Minibinder variants against Protein yippee-like

The target is Protein yippee-like, from saccharomyceta.

Target sequence: MGFRYTEYLDGQVYRCKKCGQHLTTHDDLMSKSFKGAMGTAYLFKKVVNIQEHEVVEKEMTTGKHLVCDITCGECTTTLGWKYIKAFEKQEKYKEDKYILEKYFMTAPRLSQQRFV

Starting binder sequence: SIEEMYNAKNKEEKIEVLKDLIEVTQQQIRDYELANSYYERGLLTKDIIMEIFGSDDIEDYELADFYETNLKYIRKARAELRKYQRMLREVQAQ

Folding the sequences together gives this model.
Amino acid sequence: MGFRYTEYLDGQVYRCKKCGQHLTTHDDLMSKSFKGAMGTAYLFKKVVNIQEHEVVEKEMTTGKHLVCDITCGECTTTLGWKYIKAFEKQEKYKEDKYILEKYFMTAPRLSQQRFV
Amino acid sequence: SIEEMYNAKNKEEKIEVLKDLIEVTQQQIRDYELANSYYERGLLTKDIIMEIFGSDDIEDYELADFYETNLKYIRKARAELRKYQRMLREVQAQ
Repeated sequence: MGFRYTEYLDGQVYRCKKCGQHLTTHDDLMSKSFKGAMGTAYLFKKVVNIQEHEVVEKEMTTGKHLVCDITCGECTTTLGWKYIKAFEKQEKYKEDKYILEKYFMTAPRLSQQRFV
Repeated sequence: SIEEMYNAKNKEEKIEVLKDLIEVTQQQIRDYELANSYYERGLLTKDIIMEIFGSDDIEDYELADFYETNLKYIRKARAELRKYQRMLREVQAQ
């Protein structure tokens, strides 16, 4: 058995909508301008407490990619995918980055600005 | 599966998903069009090139390739947009 490690995140935490598991933080957010099967998706530098599945080839709007689906490590619900390889040069910034579909996650409450 | 999850949703939930897909696809098209407008106008600065490519050592032919690639992306996104719009009409007619 590969031991599944549960990581506790601090700060502005994105969580699995189904079970509340910690997935990533706002500091790791790269872009909100992505799209998944169920709507808007966000690109992150790092996502934890997940299971990565087999690598498959997908033809996307932005060309051919190798990706693996990701699921919640706690409750196994679908979350999004990880980019393994991008074949278009302008898309290579995505490699080893993670998509979480907004539909499958709960976003944190963002910090409020305060006057001193 | 994603299709099974979508098909299990009620009419109102399907409409919400499709409207989100339409909106984000339209925004992606506008973003690609804006980037290509910057290219056509000579406004791709080294800072913007660094952000896009992760390097500012980018030759003119690579910028031209970027422009042509975005046109291809726009074409594909418009096809997806037409699909989502058709799906929305079908759900609303149920």

All structures here are computed rather than measured, as is every verdict on whether a mutation strengthens, weakens or maintains binding.

Round 1 applies p.Leu21Lys + p.Tyr84Val to the starting binder, the initial reference, and predicted affinity falls sharply. In the reference, binder Leu21 in helix 2 rests against target Lys35 and Gly39, and binder Tyr84 in helix 4 meets the same lysine. The variant cannot be placed reliably. A positive charge beside target Lys35 and lost aromatic packing are both plausible causes.

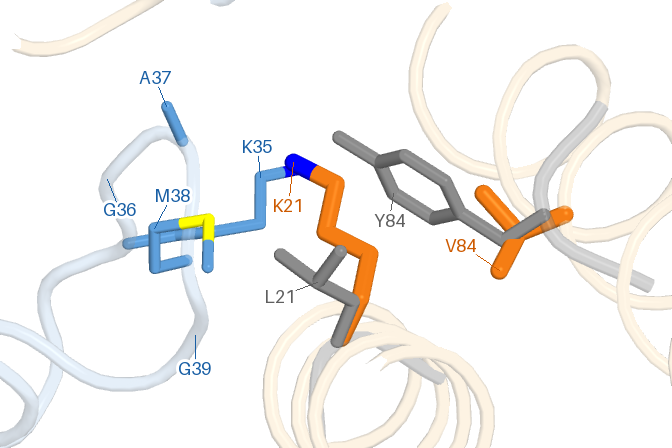
Binder p.Leu21Lys + p.Tyr84Val is overlaid on the reference pose near target Lys35 and Gly39, with old side chains gray, new ones orange and target residues blue. Throughout, dashed lines are the polar contacts of just the one model drawn; a bond that most other predictions lack is treated as absent in the text.

Round 2, p.Met5Phe + p.Tyr73Gln, scores far below the reference. Binder Met5 in helix 1 originally touches target Phe104. Binder Tyr73 in helix 4 lies across target Thr61, Thr62, Gln90 and Glu91, hydrogen bonding to the Thr62 backbone and to Glu91. No dependable arrangement emerges for the variant, so its contacts offer no explanation.

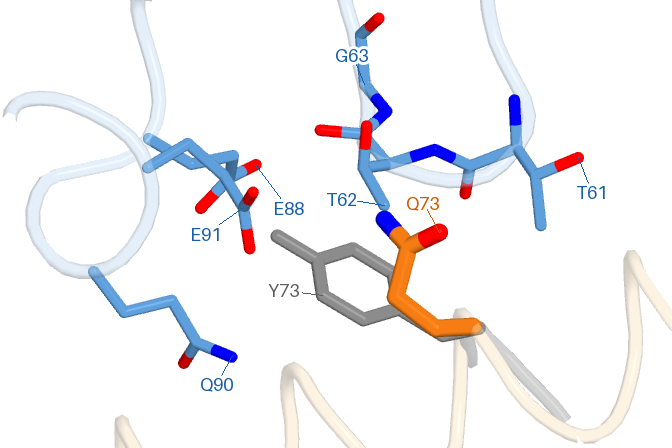
Binder p.Tyr73Gln is overlaid on the reference pose beside target Thr61, Thr62, Gln90 and Glu91.

In round 3, p.Thr25Asp + p.Lys76Ala is predicted to diminish binding. Binder position 25 trades a hydrogen bond with target Lys35 for packing and a salt bridge. Binder Ala76 still touches target Thr61 but lacks the lysine's salt bridge to target Glu59, and the bridge from binder Glu62 to target Lys89 also disappears. The new charge pair apparently does not repay the losses.

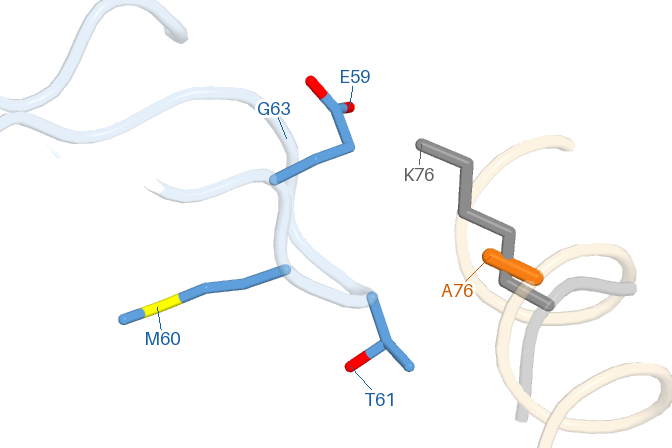
Binder p.Lys76Ala is shown with target Glu59 and Thr61.

Round 4 brings p.Asp57Lys + p.Tyr73Ile, which is favored by the calculation and becomes the reference. Binder loop position 57 has no lasting target contact before or after. Binder Ile73 keeps the packing against target Thr61 and Thr62 while giving up the tyrosine's hydrogen bonds and its reach to target Gln90 and Glu91. A compact hydrophobic side chain may suit the threonine methyl groups, though the gain cannot be assigned to either mutation.

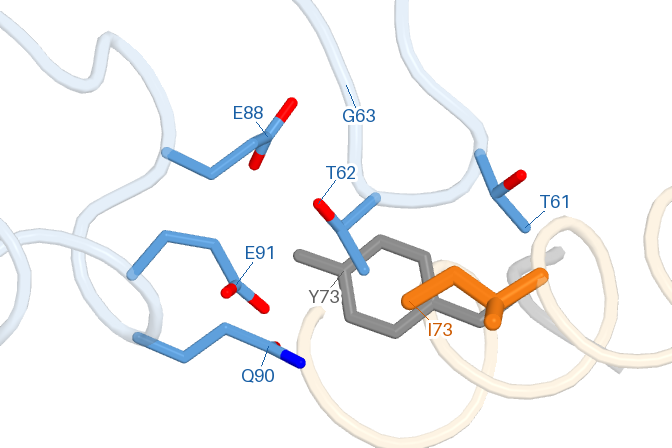
Binder p.Tyr73Ile is shown with target Thr61, Thr62, Gln90 and Glu91.

With p.Val17Phe + p.Ser37Arg in round 5, the design is much less likely to bind, by the model. Binder Val17 in helix 2 touches target Met38 and Tyr103, whereas phenylalanine keeps only Met38. Binder Lys9 and Met5 also lose target Tyr103 and Phe104, respectively. Binder position 37 makes no stable contact in either form, so crowding by the ring seems the likelier cause.

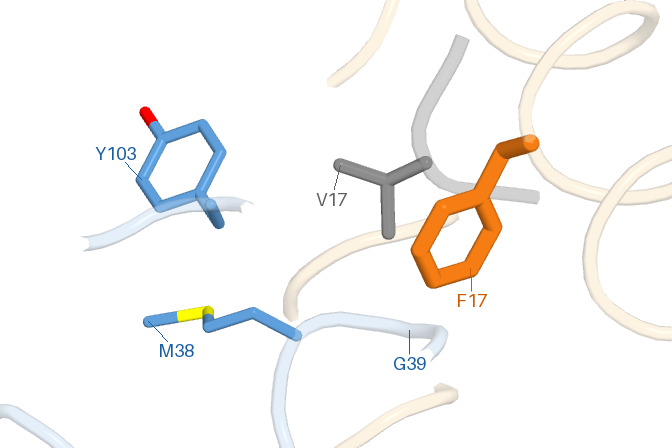
Binder p.Val17Phe appears beside target Met38, Gly39 and Tyr103.

Round 6 tests p.Ile2Val + p.Lys76Ser, and predicted affinity falls. Binder position 2 touches target Ala37 with either side chain. Binder Ser76, however, loses the salt bridge to target Glu59 and only grazes target Thr61, which also loses its hydrogen bond from binder Glu80. As in round 3, shortening binder position 76 is a suspect, but it is not isolated.

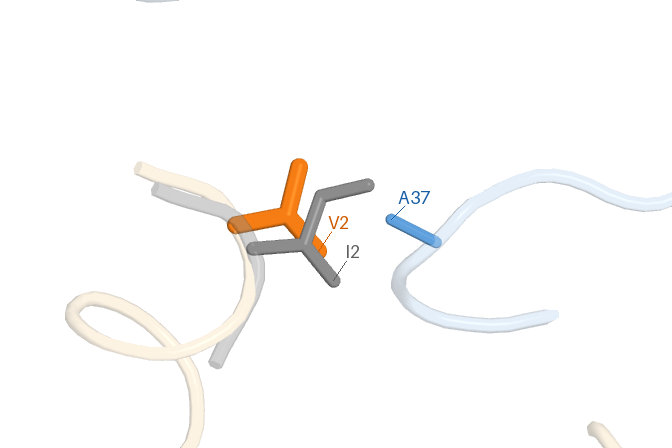
Binder p.Ile2Val appears beside target Ala37.

Round 7, p.Lys76Arg alone, scores about level with the reference, which keeps its lysine. Binder Arg76 gives up the salt bridge to target Glu59 but stays against target Thr61 and hydrogen bonds to its backbone. A long side chain that reaches this threonine may matter more than the particular charge pair.

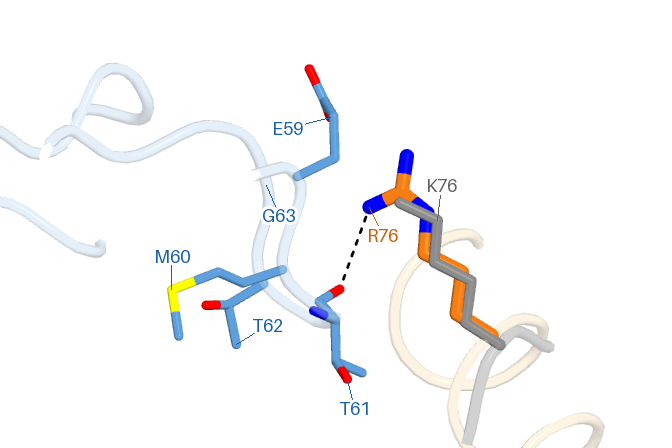
Binder p.Lys76Arg is drawn with target Glu59 and Thr61.

In round 8, p.Ile73Ser is strongly disfavored by the calculation. Binder Ser73 still touches target Thr61 and adds a hydrogen bond to its backbone, but the isoleucine's packing against target Thr62 is gone. Binder Asn70 also loses its hydrogen bond to target Gln90. This single mutation suggests that a small polar group cannot replace nonpolar bulk here.

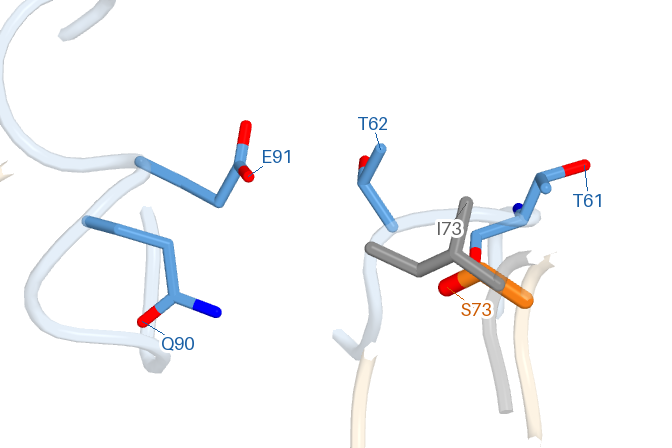
Binder p.Ile73Ser is drawn with target Thr61, Thr62 and Gln90.

Round 9 introduces p.Val17Phe + p.Glu62Asp and scores far below the reference. Binder Phe17 lies against target Ala37 and Met38 and again loses target Tyr103. Binder Asp62, shorter than glutamate, no longer forms a salt bridge with target Lys89. The echo of round 5 points toward a poor fit for the ring, although the lost bridge may contribute.

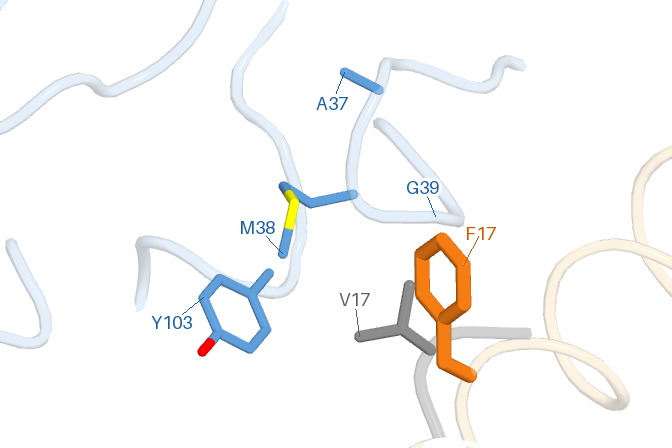
Binder p.Val17Phe is shown with target Ala37, Met38 and Tyr103.

For p.Thr25Trp + p.Gln28Met in round 10, predicted affinity falls steeply. In the reference, binder Thr25 hydrogen bonds to target Lys35, and binder Gln28 to the backbone of target Ser33. The variant's position on the target is uncertain. Largely nonpolar replacements probably forfeit these bonds, and tryptophan may also be too large.

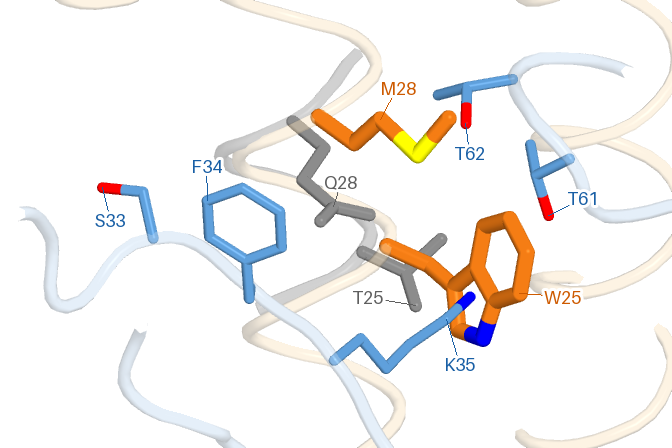
Binder p.Thr25Trp + p.Gln28Met is overlaid on the reference pose near target Ser33, Phe34 and Lys35.

Round 11, p.Tyr61Ile, is predicted to boost binding and is carried forward. Binder Tyr61, in a loop, has no consistent target contact, whereas Ile61 settles against target Gln90. Nearby, binder Ser55 and Lys57 now touch target Tyr93, and that lysine pairs with target Glu91, while binder Glu62 loses its bridge to target Lys89. The mutation seems to help both directly and by reseating the loop.

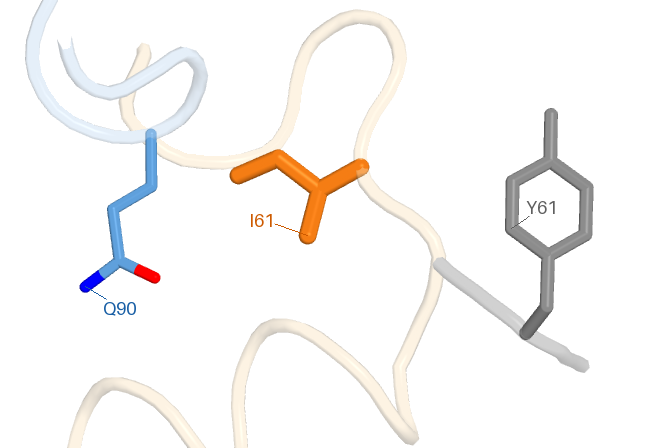
Binder p.Tyr61Ile is shown near target Gln90, with the old binder overlaid on the new pose.

Round 12 tries p.Asp20Ala + p.Ala77Arg, leaving the design far less likely to bind, by the model. In the reference, binder Asp20 sits against target Gly39 and Thr40 and hydrogen bonds to the threonine's backbone and side chain, while binder Ala77 just brushes target Thr61. The variant yields no trustworthy complex. Alanine cannot supply those bonds, and arginine may crowd the interface.

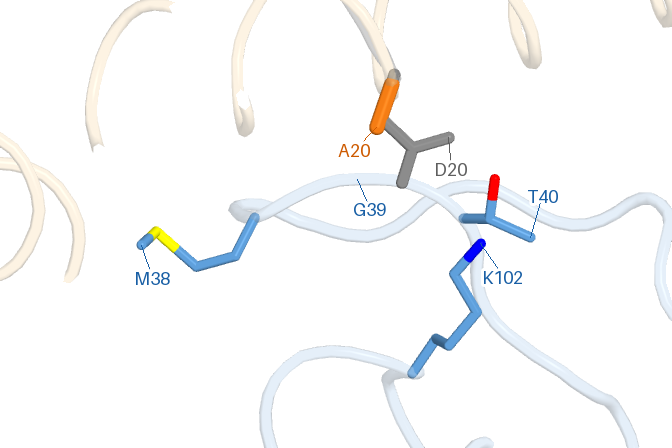
Binder p.Asp20Ala is overlaid on the reference pose near target Gly39, Thr40 and Lys102.

In round 13, p.Asp65Gly + p.Glu80Gln scores far below the reference. Binder Gln80 hydrogen bonds to target Lys35 and Thr61 but lacks the glutamate's salt bridge to that lysine. Binder position 65 loses only a glancing contact with target Gln90. The missing charge is a plausible cause, though glycine could also destabilize helix 4.

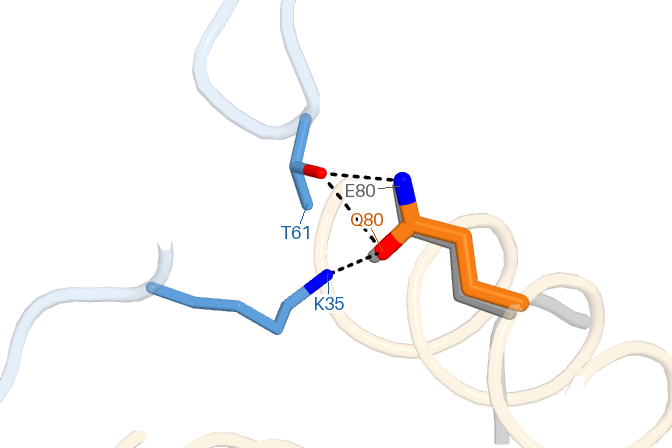
Binder p.Glu80Gln appears with target Lys35 and Thr61.

Round 14, p.Asp20Glu + p.Leu21Gln, is predicted to diminish binding greatly. Binder Glu20 retains the hydrogen bonds to target Thr40 but not the packing. Binder Gln21 keeps the leucine's neighbors and adds hydrogen bonds to the backbone of target Gly36, Ala37 and Gly39. Meanwhile, binder Val17 loses target Tyr103, and binder Tyr84 loses target Lys35. Burying a polar amide may cost more than its bonds return, or the longer acid may shift the fit.

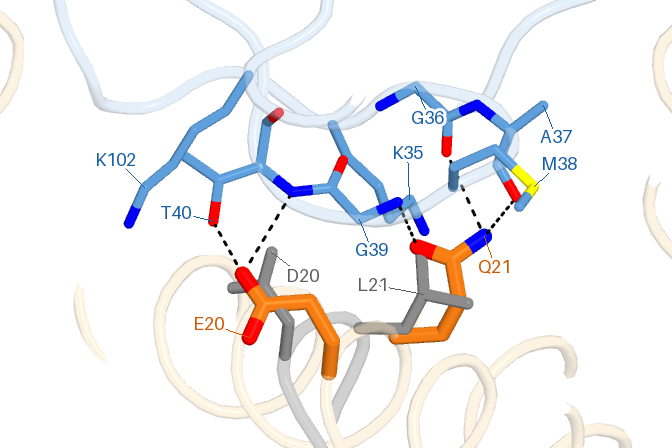
Binder p.Asp20Glu + p.Leu21Gln appears along the target stretch from Lys35 to Thr40.

Round 15 combines p.Met5Phe + p.Ile73Phe and is disfavored by the calculation. Binder Phe5 keeps target Phe104 and adds Met38, while binder Phe73 touches target Thr61 as well as Thr62, the isoleucine's partner in the current reference. The contacts do not explain the decline.

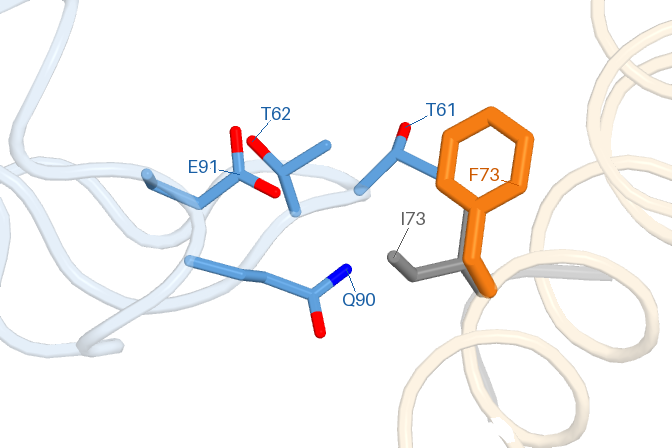
Binder p.Ile73Phe is drawn with target Thr61 and Thr62.

With p.Asp20Asn + p.Glu80Arg in round 16, predicted affinity falls sharply. Binder Asn20 loses the hydrogen bonds to target Thr40 and only skims target Met38 and Gly39. Binder Arg80 still bonds to target Thr61 but puts a positive charge near target Lys35, which loses its hydrogen bond with binder Thr25. Together with rounds 12 and 13, this suggests that both acids matter, though neither is tested alone.

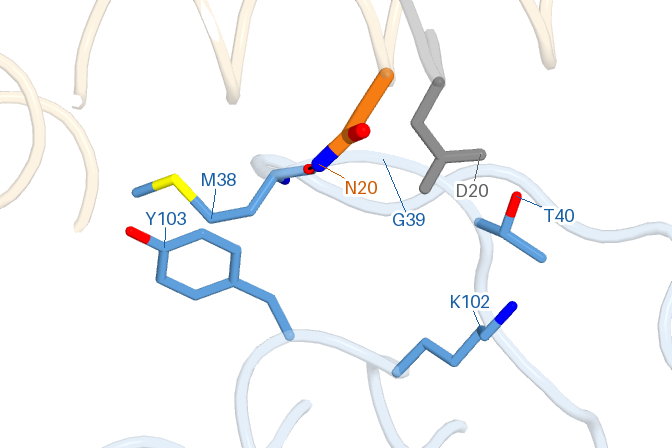
Binder p.Asp20Asn is drawn with target Met38, Gly39, Thr40 and Lys102.

Round 17, p.Tyr6Phe + p.Ser55Ala, scores above the reference and replaces it. Each mutation removes a hydroxyl and preserves a contact, binder Phe6 with target Met38 and binder Ala55 with target Tyr93. Binder Val24 gains target Ser33 and Thr40, and binder Asp56 gains target Met30, although binder Lys57 loses its bridge to target Glu91. Less polar side chains may suit the methionine and the aromatic ring, but their separate effects are unknown.

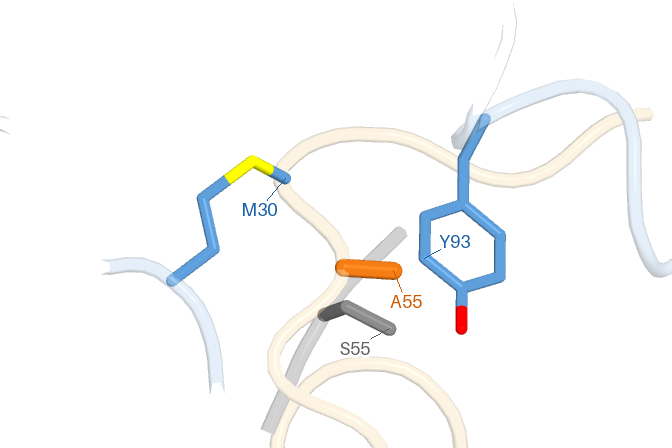
Binder p.Ser55Ala is shown with target Met30 and Tyr93.

The best design overall carries p.Tyr6Phe + p.Ser55Ala + p.Asp57Lys + p.Tyr61Ile + p.Tyr73Ile. It scores far above the start, and its interface is predicted with confidence.

Final binder sequence: SIEEMFNAKNKEEKIEVLKDLIEVTQQQIRDYELANSYYERGLLTKDIIMEIFGADKIEDIELADFYETNLKIIRKARAELRKYQRMLREVQAQ

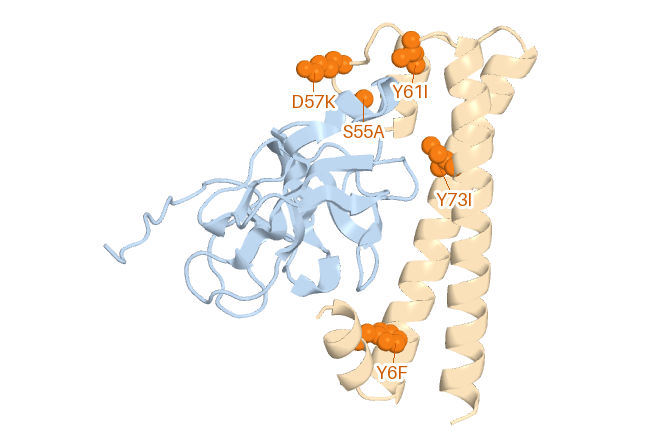
The whole final complex is shown with the target pale blue, the binder pale orange and the side chains that differ from the start as orange spheres.

The predictions favor a binder that surrounds target Lys35, with packing from Leu21, Val24 and Tyr84, a hydrogen bond from Thr25 and a negative charge from Glu80. Alongside, they favor the short acid of binder Asp20, which bonds to target Thr40 and in the final model pairs with target Lys102, and the polar binder Gln28 at the backbone of target Ser33.

Around this center, the calculation prefers nonpolar side chains of fitting size: binder Val17 against target Met38 and Tyr103, binder Phe6 against target Met38, binder Ile73 against target Thr62, binder Ile61 against target Lys89 and Gln90, and binder Ala55 against target Tyr93. Lysine or arginine at binder position 76 serves to reach target Thr61.

On the binder, the predictions argue against positive charge facing target Lys35, losing the acid at 20 or 80, polar replacements at 21 or 73, a large ring at 17, bulky nonpolar residues at 25 and 28, and short side chains at 76. Most of this rests on paired mutations, with only positions 61, 73 and 76 tested singly. Extra hydrogen bonds or contacts do not by themselves raise predicted affinity.